# Fitting a minibinder to the loops of an NAD(P)-binding protein

How do you grip a surface where aromatic rings, charged side chains and exposed backbone lie side by side? A binder has to cover the greasy parts without leaving the polar groups short of partners. That is the problem at this largely loop-built site on our target, an NAD(P)-binding protein from Leotiomycetes incertae sedis.

The target sequence: MASYLITGSSRGIGLEVTKLLASSSDVGVVFATSRSLSQALQDVIASSGGRVHFVPLEVTKEDSIAVAVREVTEKLGAGNGLDVLINNAGIQIQDSLSDMHALAESFEVNVAAVQKVSSAFLPLLFLGVQKKLVTIGTDLGSITNAERYAAIAPFPSYKITKAAVNMLMKQFALELGPKGFTVFPINPGWLKTDMGGPYAYLEPIVGAKQIIEIIQKSNTADNGSFRSLYVDGHEFYDGKNLPW

Our starting minibinder, 94 residues long: GVHIAEAAVQGLVFDPNFDLDGLLDSLLNAEADKQGLTPRERREFVDQGRTMLRHVFRELVEDFKANQDPNDAANRAQLQQRLEGAFHAFLYNF

Predicted structure:
């Protein structure tokens, strides 16, 4: 039964993934992490039968990361590792090419924090069995598909950080793949969350089910690919890997 | 913002043969004009938007028909606002 850690678990897709992992027979423990414990996450923990543990984590702060690693290490017990790390915490701040005021903050959360968290948990992932390092990405970060999105989400700082985290995941994939790791970003789809808004294409549970299925079925042959959802009846979510 | 004519809302609600793809193409091409998209950018944008918003608009109209009196003009005005909001969300919340 696998151990999971997910960042940004208090709301949105992170919360929905946490809920589904808590009810999965393949999952032994979930470390649900966020800056603060939301009421919604508290309800999930209360109904989890002890399988979901809240771990405070501010992903941009090295002290907070170090404390979280120690807490997770202690809860796993001596000699036990972490199987799956899901980097989901992220922000989308609106700006423009003429005034990219959000670039530094967006980069710190969406890219630098992913590197810091992943590297800090890497010793635990080496002790784990599944060795899966996953990041919630977006097709908006694809350089190949950039023309498709010229008029969509015209927030260049966000798009730049999502392209940058794609390269970060590729770098981890290249180094860790020979060591048995499966490393990839997933496009979560346009979801009805605070970020995606109430009119988004997919219910969060649909996206969360697909994310979990992709992770659980993945193996080393998937290492370094840009993954995307399959949703039956949706031409846009056809399950094919995205171009970088 | 985008404006969807009342006649289009009435067509979506009452005309089973209403050309939803034609409405979406019109809205998306108007936005592409406003943004000054190149021919390639326009084709990719319109293809993506038609595919995505077809499903979103159908779901909004189906929900409306299931839960609201379609003959009430105030209810249709609320649907109009939701459709316009969905188009805006496609552009800015994707």

Every structure and every shift in binding here is computed, not measured. Each step makes one change to the baseline, the best design so far, and is compared with it.

## H55->L

All told, the H55->L variant is predicted to bind far more weakly. In the binder's third helix, H55 rests against target Y201. With leucine there is no reliable model of the complex, so the cause stays open, and we keep histidine.

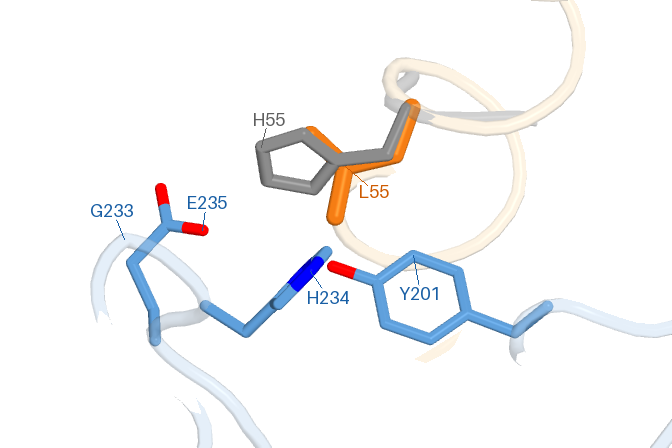
H55->L overlaid on the earlier pose, with the old side chain gray, the new one orange, and target Y201, G233, H234 and E235 blue. Dashes in these pictures mark polar contacts in a single prediction; the description keeps to bonds found in a majority of the models.

## E59->I

Taken alone, E59->I is expected to bind far less tightly than the baseline. This third-helix glutamate only grazes target K192. Isoleucine might cost a charge attraction, but the variant cannot be placed with confidence. Glutamate stays.

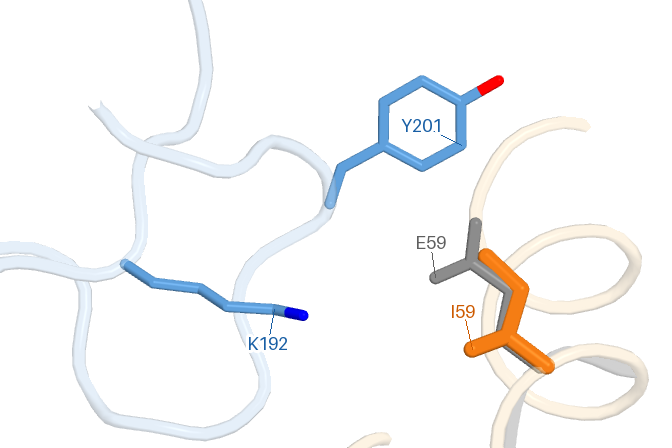
E59->I overlaid on the earlier pose, with target K192 and Y201.

## Y92->F

Relative to the baseline, Y92->F probably binds worse, according to the prediction. In the binder's fourth helix, Y92 lies against target P154 and F155. Only a hydroxyl is removed, and the variant's pose is too uncertain to tell us why that matters. We keep tyrosine.

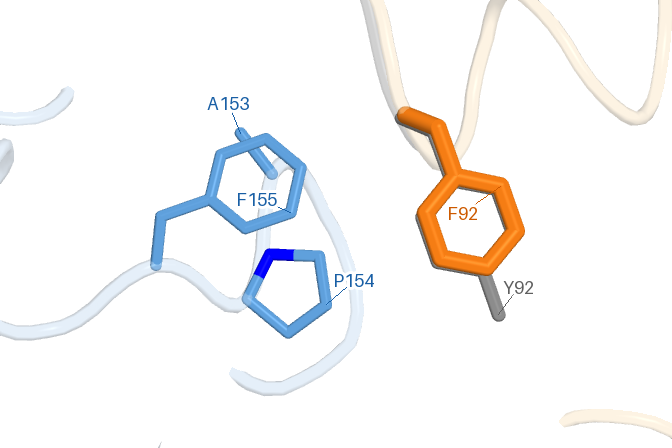
Y92->F with target A153, P154 and F155.

## L91->K

The bottom line on L91->K is much poorer predicted binding. The backbone of this fourth-helix leucine hydrogen-bonds to the backbone of target A153. Lysine could in principle do the same, so perhaps its charge is unwelcome, though we have no trustworthy pose to check. Leucine stays.

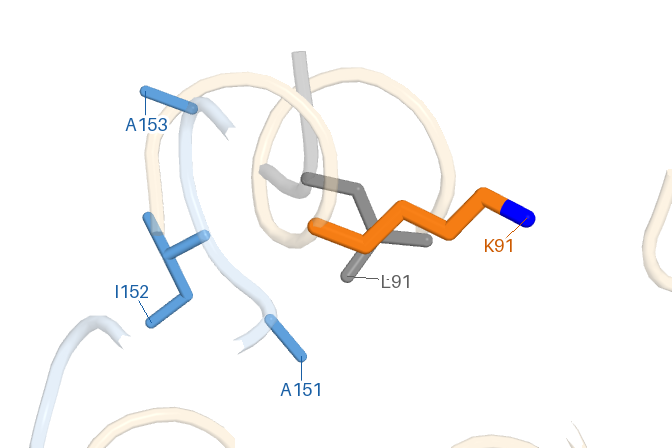
L91->K overlaid on the earlier pose, with target A151, I152 and A153.

## Q48->F

All told, the Q48->F variant is predicted to bind far more strongly. From the third helix, glutamine touches target R148, Y149 and F236 and hydrogen-bonds to Y149. Phenylalanine gives up that bond, keeps all three neighbors and also reaches target I152, while binder N93 loses touch with target G196.

A ring likely fills this mostly hydrophobic pocket better than an amide can. This variant becomes the baseline.

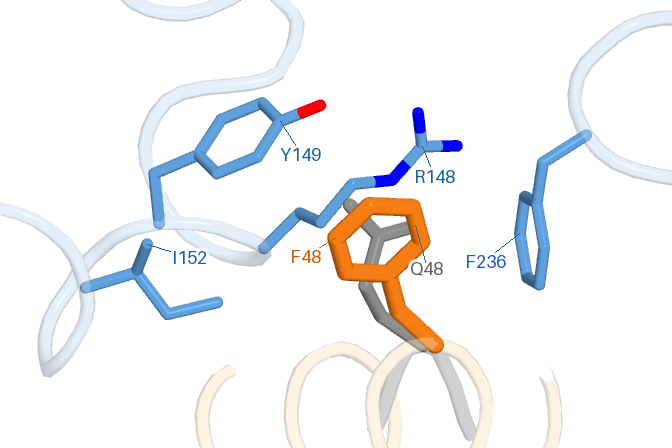
Q48->F with target R148, Y149, I152 and F236.

## E41->K

On its own, E41->K is expected to loosen binding greatly. This third-helix glutamate meets target E147 and A150, and lysine keeps only E147. Binder R40 and E44 also lose their packing against target E147 and R148, respectively, although binder Q35 gains a hydrogen bond to the backbone of target A151. Reversing the charge seems to unsettle a cluster of charged residues, so we keep glutamate.

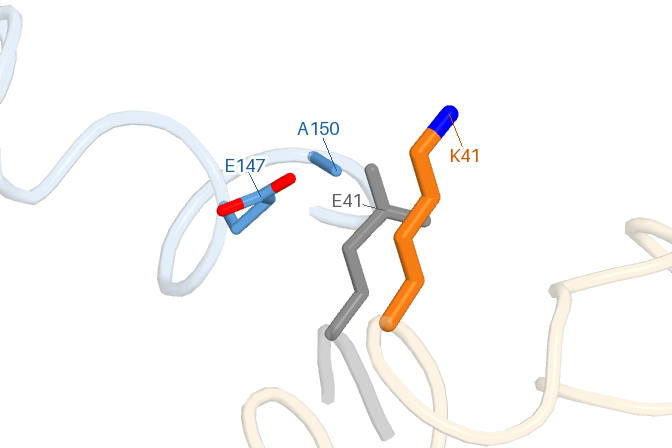
E41->K with target E147 and A150.

## R82->F

Compared with the baseline, R82->F is predicted to bind about the same. Either side chain leans on target Y199 from the fourth helix, which suggests that a ring adds little to what arginine offers. Arginine stays.

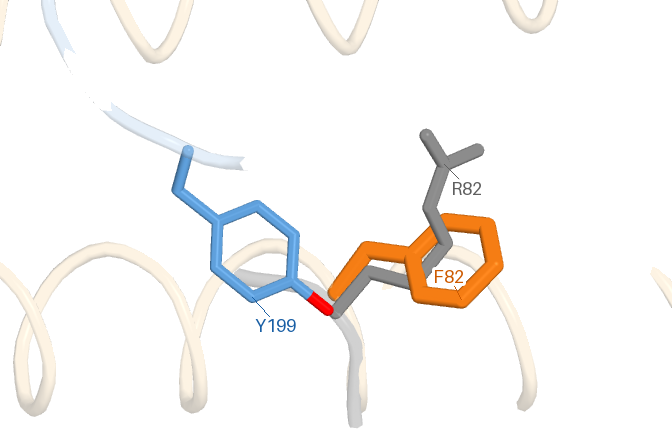
R82->F with target Y199.

## H55->D

The upshot of H55->D is that predicted binding is essentially unaffected. Aspartate keeps histidine's contact with target Y201 and adds a hydrogen bond to it, while binder R82 slips off target Y199. Gain and loss may cancel, and the baseline stands.

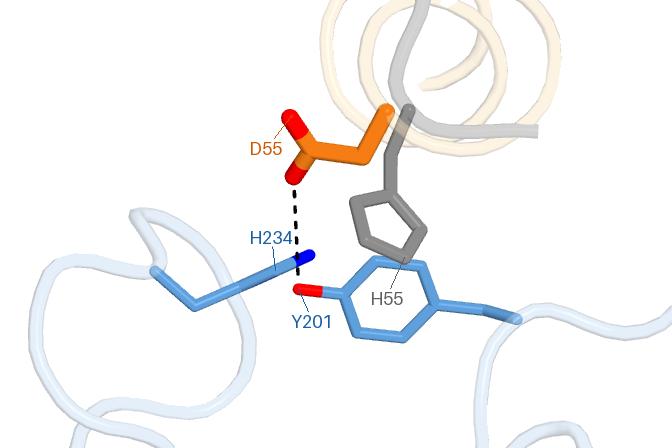
H55->D with target Y201 and H234.

## L37->K

Overall, the L37->K variant is computed to bind more weakly. Sitting in a binder loop, leucine just brushes target A150 and A151. Lysine lies against both and hydrogen-bonds to the A150 backbone, and binder Q35 now touches target A151 too. These added contacts do not explain the loss. We keep leucine.

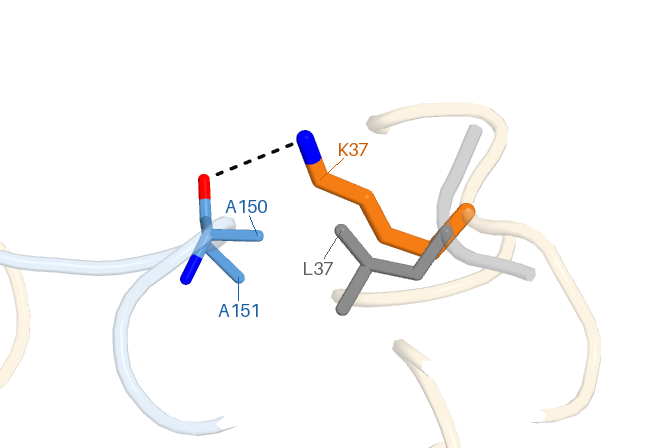
L37->K with target A150 and A151.

## H55->F

Taken alone, H55->F may well bind as tightly as the baseline, by this prediction. Phenylalanine keeps the contact with target Y201 and adds target H234, to no evident benefit, so histidine stays. With both an acid and a ring tolerated, leucine's poor showing on the earlier baseline is hard to blame on lost polarity or lost aromaticity alone.

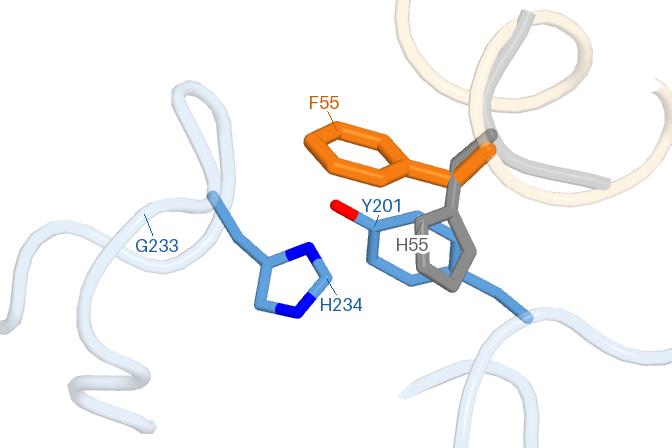
H55->F with target Y201, G233 and H234.

## E41->R

Relative to the baseline, E41->R is expected to bind worse. Like lysine, arginine keeps target E147, loses A150 and brings binder Q35 onto target A151. Binder R40 stops packing against target E147, and binder E44 against target E147 and R148. The shared pattern suggests that a long, positive side chain fits badly here, perhaps because target R148 is nearby. Glutamate stays.

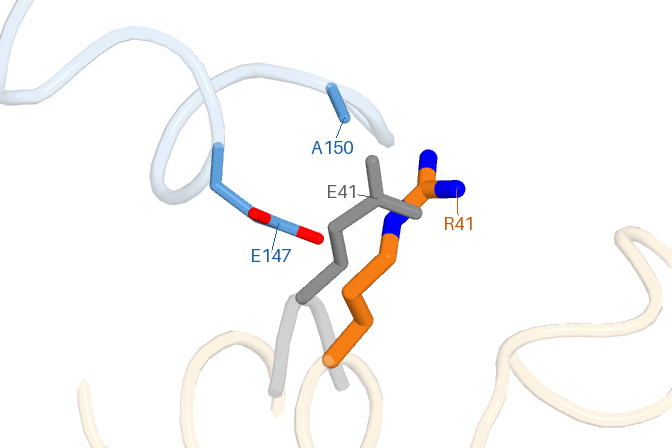
E41->R with target E147 and A150.

## E41->Q

The bottom line on E41->Q is much the same predicted binding. Glutamine preserves the contacts with target E147 and A150, though binder R82 leaves target Y199. We can infer that this position does not need a negative charge if the shape is kept. The baseline is unchanged.

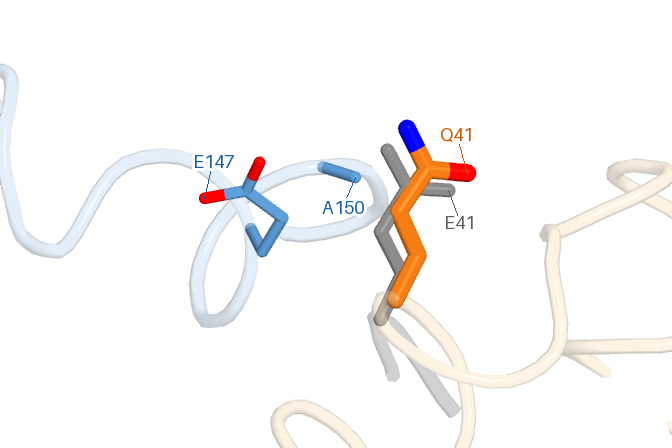
E41->Q with target E147 and A150.

## L60->V

All told, the L60->V variant is modelled as binding about as well. This third-helix leucine rests on target Y199, which the shorter valine hardly reaches, and binder M52 loses target W190. Neither contact appears decisive, and we keep leucine.

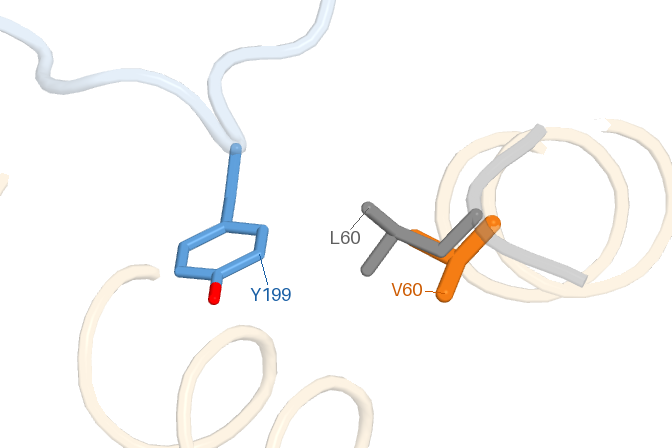
L60->V with target Y199.

## F94->M

By itself, F94->M is expected to bind about as tightly as the baseline. The binder's terminal phenylalanine touches target L140, Y149, I152 and W190, and its backbone hydrogen-bonds to target Q92. Methionine retains only I152 and W190, and binder R82 parts from target Y199. Covering those two hydrophobic residues may be enough, but phenylalanine stays.

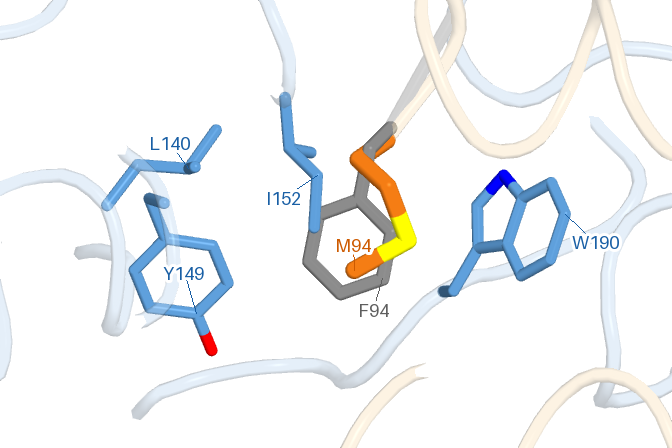
F94->M with target L140, Y149, I152 and W190.

## F48->N

Against the baseline, F48->N is predicted to bind far worse. Asparagine still touches target R148 and F236 but loses Y149 and I152, and a salt bridge gained between binder E44 and target R148 does not compensate. As with glutamine, an amide seems a poor filling for this pocket. We keep the ring.

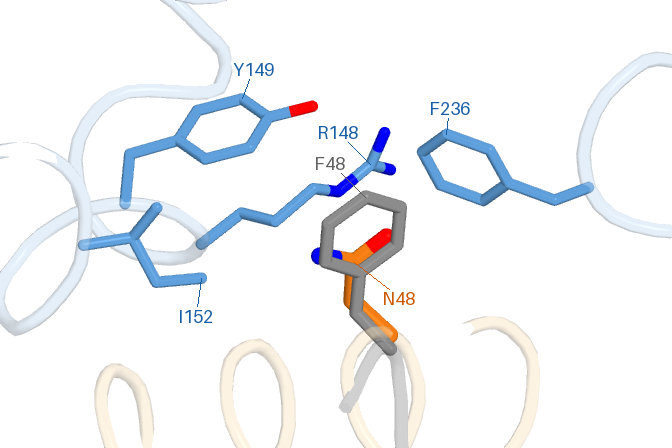
F48->N with target R148, Y149, I152 and F236.

## A89->D

The upshot of A89->D is improved predicted binding. From the fourth helix, alanine touches target W190 and Y199. Aspartate keeps both, adds target G197 and hydrogen-bonds to the backbone of Y199. Elsewhere, binder N93 regains target G196, and binder M52 loses target W190.

The short carboxylate plausibly gives an exposed backbone NH in this loop a partner. This variant becomes the baseline.

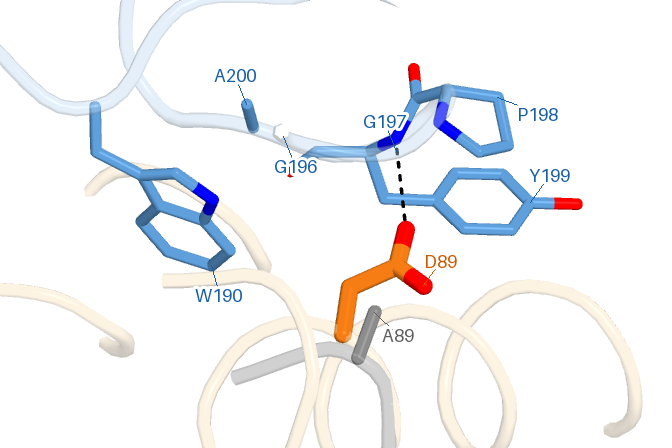
A89->D with target W190, G196, G197, P198, Y199 and A200.

## Q48->F + A89->D

The best design overall carries Q48->F + A89->D. It is predicted to bind far better than the start, and its interface is modelled with confidence.

Its sequence: GVHIAEAAVQGLVFDPNFDLDGLLDSLLNAEADKQGLTPRERREFVDFGRTMLRHVFRELVEDFKANQDPNDAANRAQLQQRLEGAFHDFLYNF

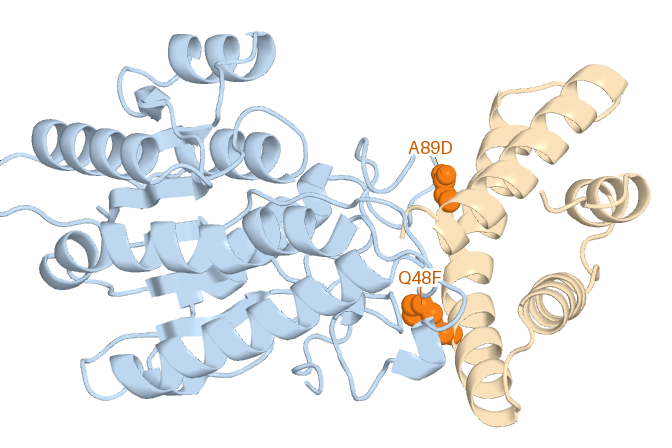
The whole final complex, with the target pale blue, the binder pale orange, and the side chains from Q48->F + A89->D as orange spheres.

So what does this target want? The predictions favor an aromatic ring at binder position 48, set among target R148, Y149, I152 and F236, and an aspartate at binder position 89 to meet the backbone of target Y199. Around them, binder F45, M52, F90 and F94 cover hydrophobic surface, with methionine also acceptable at 94.

On the binder, the predictions favor glutamate or glutamine at 41, and keeping L37, E59, L91 and Y92, although the variants at those last three positions lack reliable poses. There is latitude for aspartate or phenylalanine at 55, valine at 60 and phenylalanine at 82. The same predictions argue against amides at 48, positive side chains at 37, 41 and 91 and, less certainly, leucine at 55. In short, they favor a ring in the hydrophobic pocket, a hydrogen-bond acceptor at the loop backbone, and no added positive charge along the target's stretch from E147 to A153.